Reshaping a nanobody against a TfoX N-terminal domain

The starting design was a 121-residue nanobody that rested all three of its binding loops (CDRs) on the target, a TfoX N-terminal domain-containing protein from Flavobacteriaceae. All structures and binding outcomes here were predicted by computer, and none was measured.

Target sequence: MAASTDYLDFILDQLSNWKTIHYKRMFGCIGLYADDLMFGIVSKELLYFKVDESNKADYLAAGSEALKLFKNNSVVASFYEVPIEILEDANQVIAWAKVSLEIQKSKDKK

Starting nanobody: QVQLVESGGALVQPGGSLRLSCAASGFTVSKSVIRWYRQAPGKEREWVAYITGKTKFKSYEDSVKGRFTISRDDARNTVYLQMNSLKPEDTAVYYCAKRDYYGGRAAYDSWGQGTQVTVSS

Predicted structure:
């Protein structure tokens, strides 16, 4: 089920003081890009950010689960749910987004 | 001392309406995300809706979308769930909850005691 326009607009507004965010609609979800790198995914009114060992503890402490896509619920182990409490606080969601973008930048340079 | 007290649950006929209340103390609802959950007998507790604090964004689980409306009264520090077009499958104990990230570590949930909603002819 595709994310609603209102939810996407909410996310973009919360990130607006940080960077220009581009998005691409995909089958079943939306990819979020900054500096041409995908740092986030929106699926079914949930927001997911890129995770590795540097930031995983914050997500696990929040009780966040990894993204599951497709009808077989395939796990996308490197994207975890951003809690709505974080998203609703622009300073916090930007802080989390910055780490996720840096993860993608480090992978892109290699 | 965070407390949440649900009220307004009742027996109602299919198609009827109820408004649930979640009275909060020990924190300010206008600065918090408040969630409604429900639990039917023999089933897992499931999320129903939330309202964010200052951003006032509202979200609903698909099966209640268009029938339920979450709102709040900041002066009374109370969150509401207006339930219209009630169906037998809405029968459950309804809970409100607040999540805190205490000390910047593991999330901590505060729950109310619940209020019973029964939809039956």
């Amino acid at each position: 089920m595709a994310a609603s326009t209102d939810y996407l607009d909410f996310i973009l507004d919360q990130l607006s003081n940080w960077k220009t965010i581009h998005y691409k609609r995909m089958f079943g979800c939306i990819g979020l890009y900054a500096d041409d790198l995908m740092f986030g995914i929106v699926s079914k009114e949930l927001l997911y950010f890129k995770v590795d060992e540097s930031n995983k503890a914050d997500y696990l402490a929040a009780g966040s689960e990894a993204l599951k896509l497709f009808k077989n619920n395939s796990v996308v182990a490197s994207f975890y749910e951003v809690p709505i409490e974080i998203l609703e606080d622009a300073n916090q969601v930007i802080a989390w987004a910055k780490v996720s973008l840096e993860i993608q930048k480090s992978k892109d340079k290699k | 001392q965070v407390q949440l007290v649900e009220s307004g649950g009742a027996l109602v006929q299919p198609g009827g309406s109820l408004r649930l209340s979640c009275a909060a103390s020990g924190f300010t609802v206008s600065k918090s995300v408040i969630r409604w959950y429900r639990q039917a007998p023999g089933k897992e507790r499931e999320w129903v809706a939330y309202i964010t604090g200052k951003t006032k964004f509202k979200s609903y689980e698909d099966s209640v979308k268009g029938r339920f409306t979450i709102s709040r009264d900041d002066a009374r520090n109370t969150v509401y769930l207006q339930m219209n077009s009630l169906k037998p499958e809405d029968t459950a104990v309804y809970y409100c909850a607040k999540r805190d990230y205490y000390g910047g570590r593991a999330a901590y949930d505060s729950w109310g005691q619940g209020t019973q909603v029964t939809v039956s002819s």

Residues are numbered sequentially along each chain, not by an antibody scheme. The binder's Val33, Tyr50 and Thr52 gathered around target Ile84, and its Arg35 formed a salt bridge with the neighbouring Glu85. In CDR2, Thr55 and the backbone of Gly53 and Lys54 hydrogen-bonded to target Glu88, Ser59 bonded to target Glu45, and Phe57 lay against target Asp6, Tyr7 and Phe10. From CDR3, Arg99, Tyr101 and Ala107 together covered target Ala61, Ala62, Pro83 and Glu85. Each step altered the best design so far, called the template.

Step 1 made Y50I+F57E, and by the model's reckoning the variant was a far weaker binder than the template. It could not be placed reliably on the target. Two aromatic rings had gone, one from target Ile84 and one from the patch of Asp6, Tyr7 and Phe10. A glutamate beside Asp6 may also have been repelled, although the two substitutions could not be judged separately.

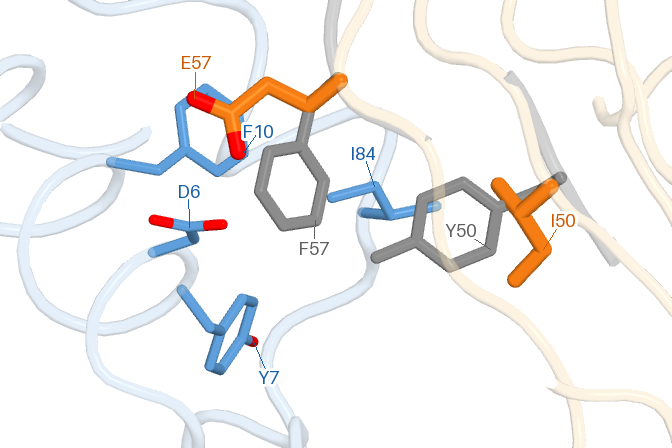
Y50I+F57E laid onto the template's pose, with old side chains gray, new ones orange, and target Asp6, Tyr7, Phe10 and Ile84 blue. In every panel, a dashed line is a polar contact in that particular model; the text follows the consensus of the predictions, so the two can differ.

In the K54H+A106S variant of step 2, the binder's predicted hold on the target was essentially unchanged. His54 kept the backbone hydrogen bond to target Glu88 and added another bond and some packing, while Ser106 only grazed target Ala61, as alanine had. The extra contacts brought no evident benefit, and the template was retained.

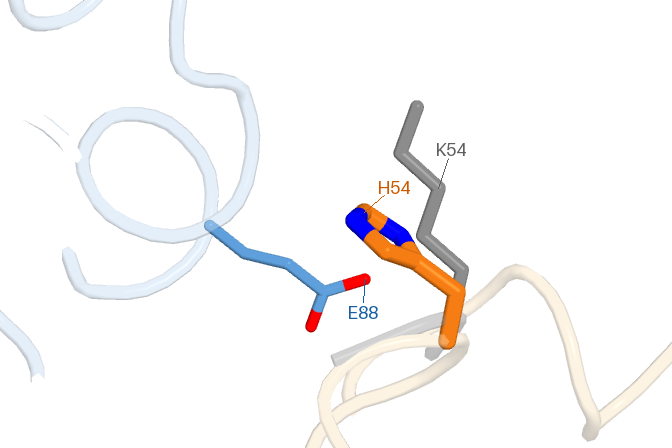
K54H beside target Glu88.

Step 3 assessed A106L, and the binder outperformed the template in the prediction. Where alanine had merely brushed target Ala61, leucine lay against Ala62 and Pro83, a nonpolar surface that plausibly suited a longer hydrocarbon side chain. Binder Arg105 also gained a salt bridge to target Asp58, although Tyr101 lost its hydrogen bond to target Glu85 and Ala107 lost its backbone bond to Ala61 and its packing on Ala62. This variant became the template.

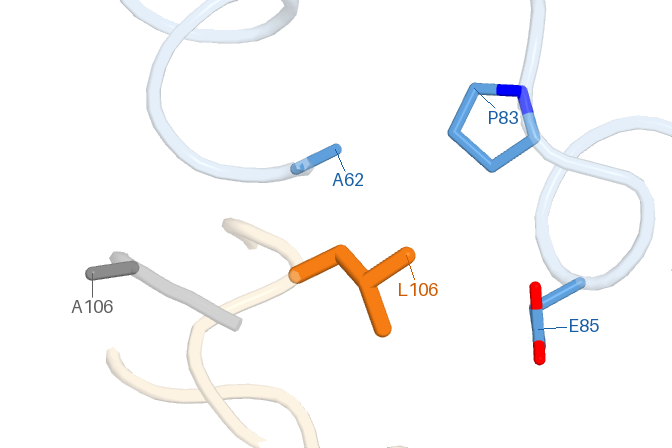
A106L with target Ala62, Pro83 and Glu85, the old binder laid onto the new pose.

Introducing V33S+R99K in step 4 greatly decreased the computed affinity, and no dependable bound arrangement emerged. Val33 had nestled against target Ile84, Glu85 and Glu88, while Arg99 had touched Glu85 and hydrogen-bonded to the backbone of target Ala62. Serine offers less nonpolar surface, and lysine keeps arginine's charge without its branched hydrogen-bonding group, so either could have been responsible.

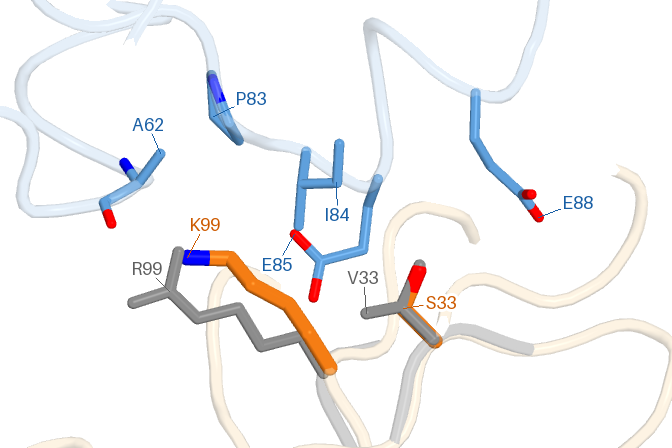
V33S+R99K laid onto the template's pose, with target Ala62, Pro83, Ile84, Glu85 and Glu88.

Following Y50I+K54H in step 5, the binder was expected to bind far less tightly, and its position became uncertain. Lys54 made only glancing contact with target Glu88 in this template, and histidine had been tolerated there in step 2. Suspicion therefore fell on Y50I, since isoleucine probably could not cover target Ile84 as the broad tyrosine ring had.

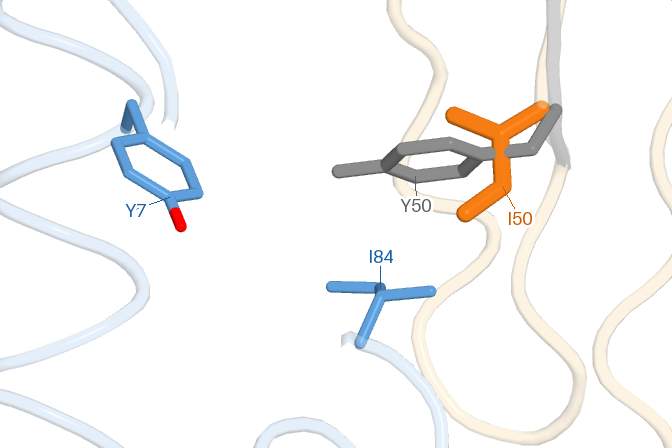
Y50I superimposed on the template's pose, near target Tyr7 and Ile84.

The T52Q+L106D variant of step 6 was predicted to bind much worse and had no well-defined placement. Thr52 had fitted against target Ile84 and Glu88, where glutamine may have been too long. Aspartate, meanwhile, put a charge where Leu106 had met nonpolar target Ala62 and Pro83. Either change might have sufficed.

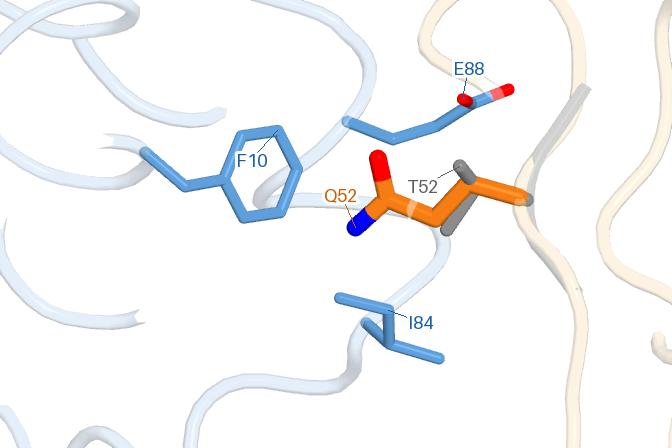
T52Q laid onto the template's pose, with target Phe10, Ile84 and Glu88.

Step 7 made V33Y+R105Y, which the model reckoned a far weaker binder than the template and could not seat with confidence. Tyrosine may have been too bulky for the space Val33 occupied against target Ile84, Glu85 and Glu88. The second substitution also removed the charge that had paired with target Asp58, so the cause remained unresolved.

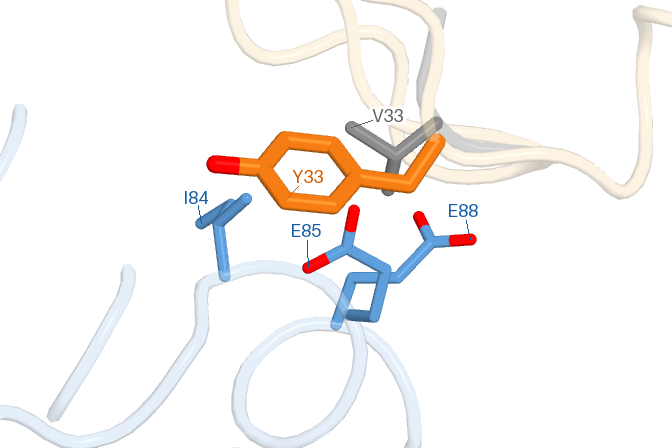
V33Y superimposed on the template's pose, beside target Ile84, Glu85 and Glu88.

In the V33T+R99P variant of step 8, the modelled hold on the target was much weaker, with no trustworthy set of contacts. Threonine resembles valine in shape but would bring a hydroxyl toward target Ile84. Proline could not reproduce the hydrogen bond from Arg99 to target Ala62 and may have bent CDR3. As before, Val33 had not been changed alone.

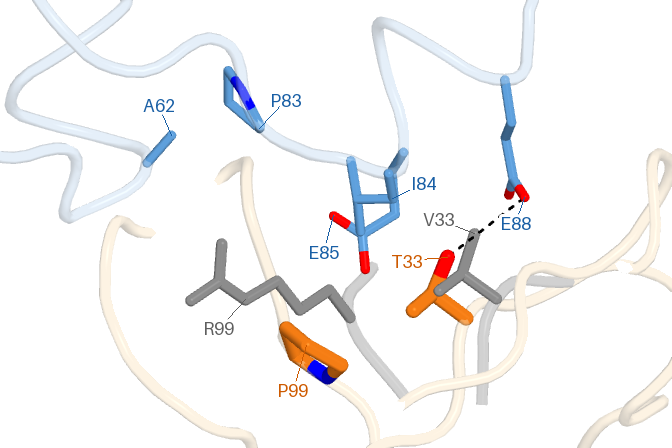
V33T+R99P with target Ala62, Pro83, Ile84, Glu85 and Glu88.

Step 9 assessed G53S+A107G, and the binder fell far short of the template in the prediction. Ser53 kept the backbone bond to target Glu88 and added another hydrogen bond, but binder Thr55 lost its own bond to that glutamate. Gly107 only skimmed target Ala61 and Ala62, much as alanine had skimmed Ala61. One possible reading was that serine disturbed the CDR2 turn around Glu88.

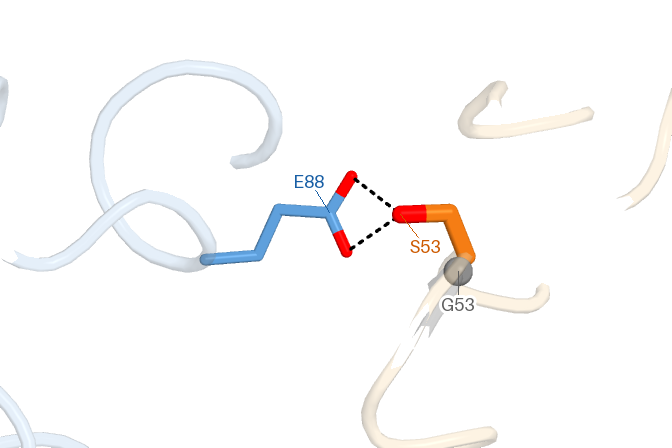
G53S beside target Glu88.

Introducing D100S+Y108S in step 10 increased the predicted affinity. Neither position touched the target consistently, before or after. Elsewhere, binder Tyr101 gained a hydrogen bond to the backbone of target Ala62, and Arg105 lost its salt bridge to target Asp58. The contacts did not readily explain the gain, though a resettled loop or less negative charge near an acidic surface may have helped. Both serines joined Leu106 in the template.

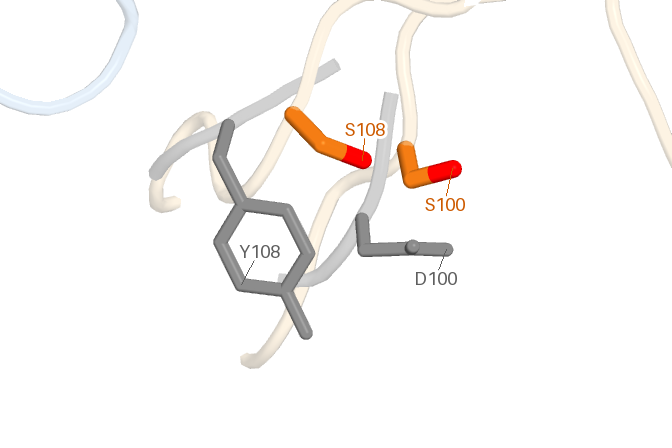
D100S+Y108S, with no target residue close enough to be drawn.

Following Y102E in step 11, the binder was expected to bind about as tightly as the template. Neither tyrosine nor glutamate made lasting contact with the target, which probably explained why so large a chemical change was tolerated. Added negative charge was evidently not penalized everywhere in CDR3. The substitution was not kept.

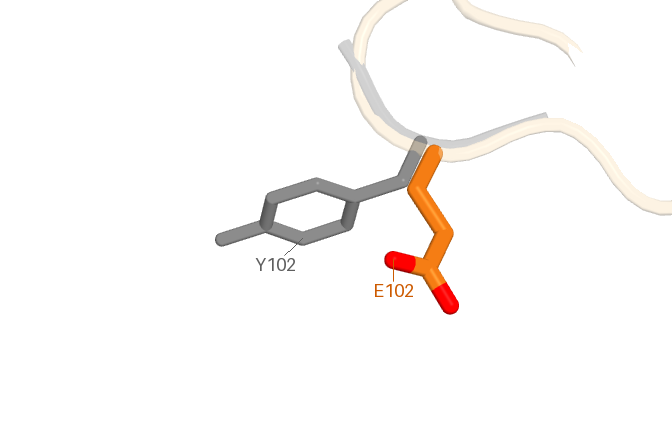
Y102E, with no target residue near enough to show.

The A107G variant of step 12 was predicted to bind better. Position 107 stayed clear of the target in both forms, but the surrounding contacts changed. Binder Arg99 now packed against target Ala62 and bonded to its backbone, Tyr101 left Ala62 and gained a hydrogen bond to target Asp89, and Arg105 came away from target Ala61. Glycine's flexibility may have allowed this rearrangement, and the variant became the template. The result also pointed to G53S as the liability in step 9, although the template had changed in between.

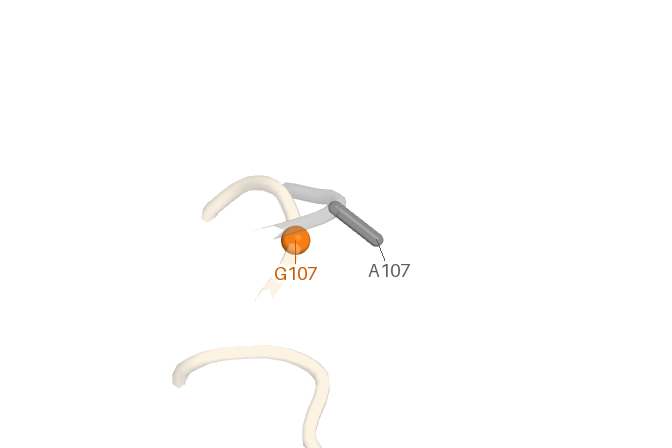
A107G, with no target residue within drawing range.

Step 13 made K31T+F57M, by the model's estimate a far weaker binder than the template. Position 31 had no persistent contact in either form. Met57 still reached target Tyr7 and Phe10 but not Asp6, the binder shifted, and its Arg99 lost hold of target Ala62 and Glu85. A flexible chain was probably a poor replacement for the flat ring, though a contribution from K31T could not be excluded.

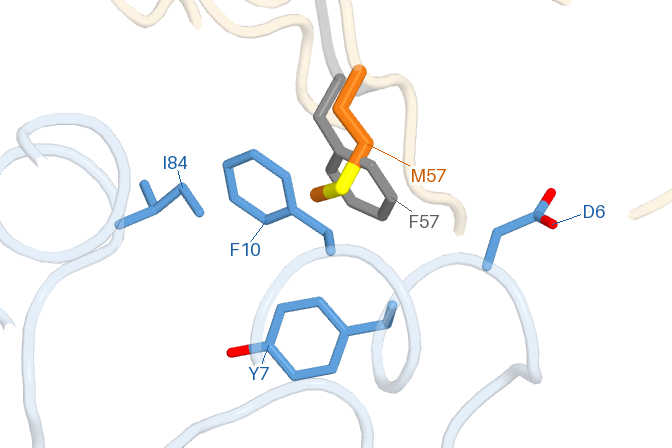
F57M with target Asp6, Tyr7, Phe10 and Ile84.

In the F57V variant of step 14, the computed hold on the target was far weaker, and no reliable complex formed. This substitution isolated Phe57, which had spanned target Asp6, Tyr7 and Phe10. Valine is nonpolar but short, so hydrophobic character alone seemed insufficient. Together with the glutamate and methionine variants, it suggested that the target's two rings favored an aromatic partner.

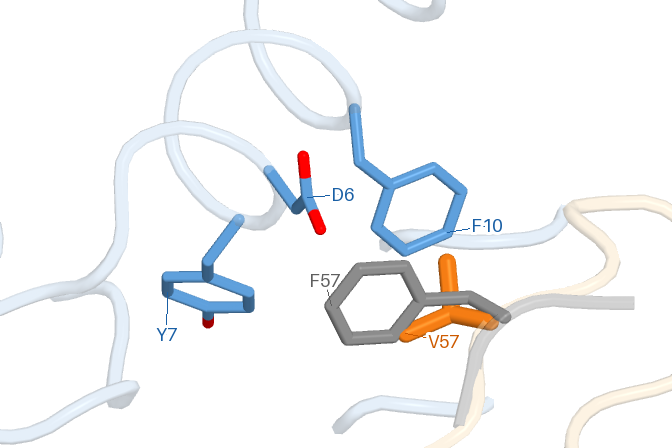
F57V laid onto the template's pose, with target Asp6, Tyr7 and Phe10.

Step 15 assessed K56G, and the binder was predicted to underperform the template by a wide margin. Neither residue had a stable target contact, so the effect appeared indirect. Binder Arg99 lost target Ala62, Tyr101 traded target Ile86 for Ala62 and Pro83, and Lys54 regained its backbone bond to target Glu88. Glycine may have loosened the segment between Thr55 and Phe57, or the lysine's charge may have complemented the acidic target.

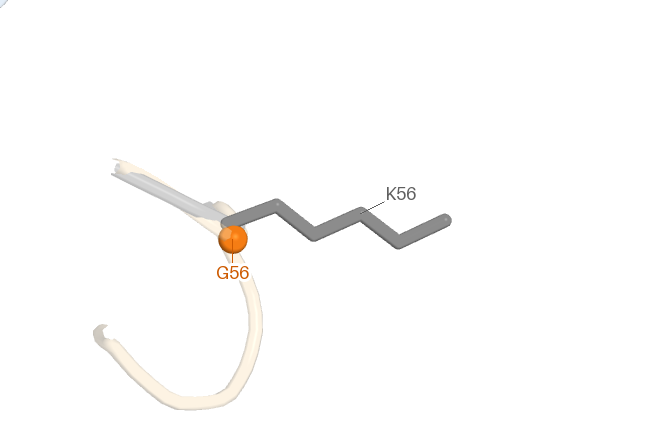
K56G, with no target residue close enough to appear.

Introducing Y101S in step 16 sharply decreased the modelled affinity. Tyr101 had lain across target Glu85, Ile86 and Asp89 and hydrogen-bonded to Asp89, whereas serine maintained no contact. Both side chains carry a hydroxyl, so the loss probably reflected the reach and packing surface of the ring.

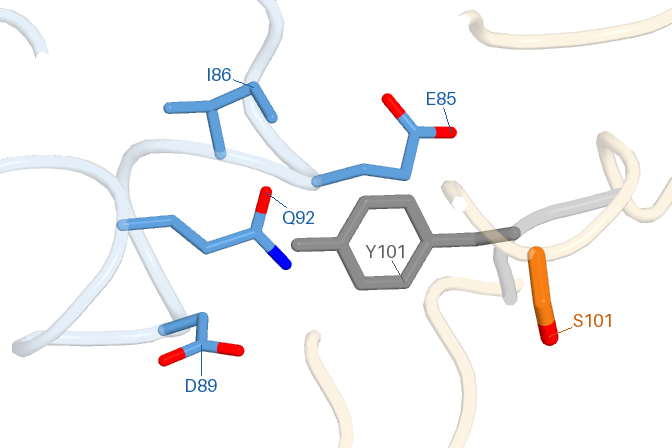
Y101S with target Glu85, Ile86, Asp89 and Gln92.

Following R35N in step 17, the binder was expected to bind far less tightly and could no longer be positioned with any certainty. Asparagine is neutral and shorter than arginine, and could not form the salt bridge to target Glu85. Since nothing else was changed, that charge pair appeared to be an anchor of the interface.

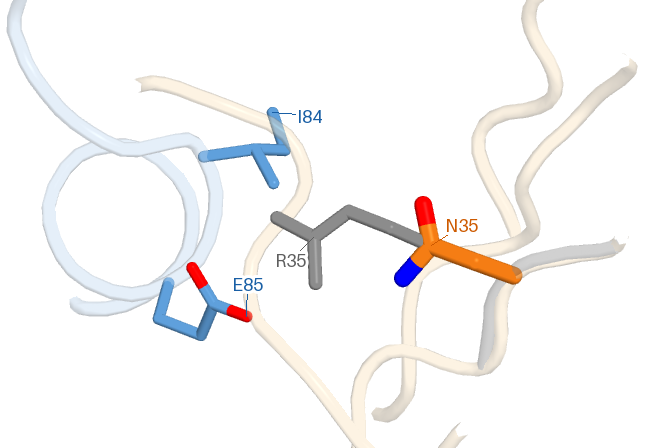
R35N superimposed on the template's pose, with target Ile84 and Glu85.

The best design was therefore the template from step 12, carrying D100S+A106L+A107G+Y108S. It was predicted to bind far better than the starting nanobody, with a confidently modelled interface, and all four of its substitutions lay in CDR3.

Final nanobody: QVQLVESGGALVQPGGSLRLSCAASGFTVSKSVIRWYRQAPGKEREWVAYITGKTKFKSYEDSVKGRFTISRDDARNTVYLQMNSLKPEDTAVYYCAKRSYYGGRLGSDSWGQGTQVTVSS

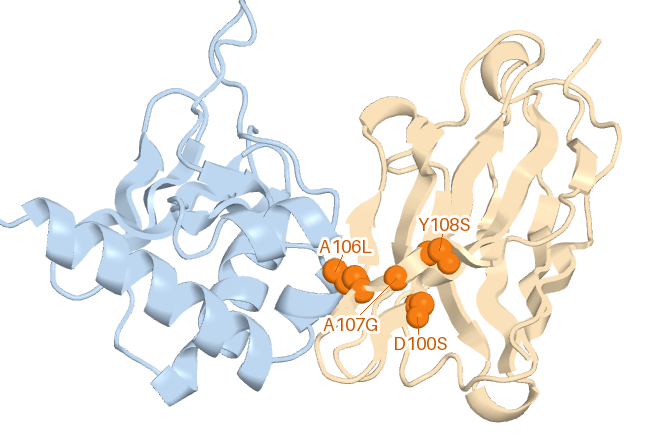
The whole final complex, with the target pale blue, the binder pale orange, and side chains that differ from the start as orange spheres.

The predictions favored a binder that gripped the target's helical stretch from Ile84 to Glu88 and the patches on either side. The clearest evidence, from single substitutions, supported arginine at binder position 35 to pair with target Glu85, phenylalanine at 57 against target Tyr7 and Phe10, tyrosine at 101 to reach target Ile86 and Asp89, and leucine at 106 over target Ala62 and Pro83. Paired substitutions suggested, less firmly, keeping compact Val33 and Thr52 and aromatic Tyr50 around target Ile84, Gly53 in the turn that, with Thr55, held target Glu88, and Arg99 to reach the backbone of target Ala62.

The predictions disfavored shrinking the contacting rings, removing the charge of Arg35, or replacing Lys56 with glycine, and an added hydrogen bond to target Glu88 was no guarantee of improvement. They favored leaving CDR1 and CDR2 intact while giving CDR3 a larger nonpolar contact at 106 and small residues at the noncontacting positions 100, 107 and 108.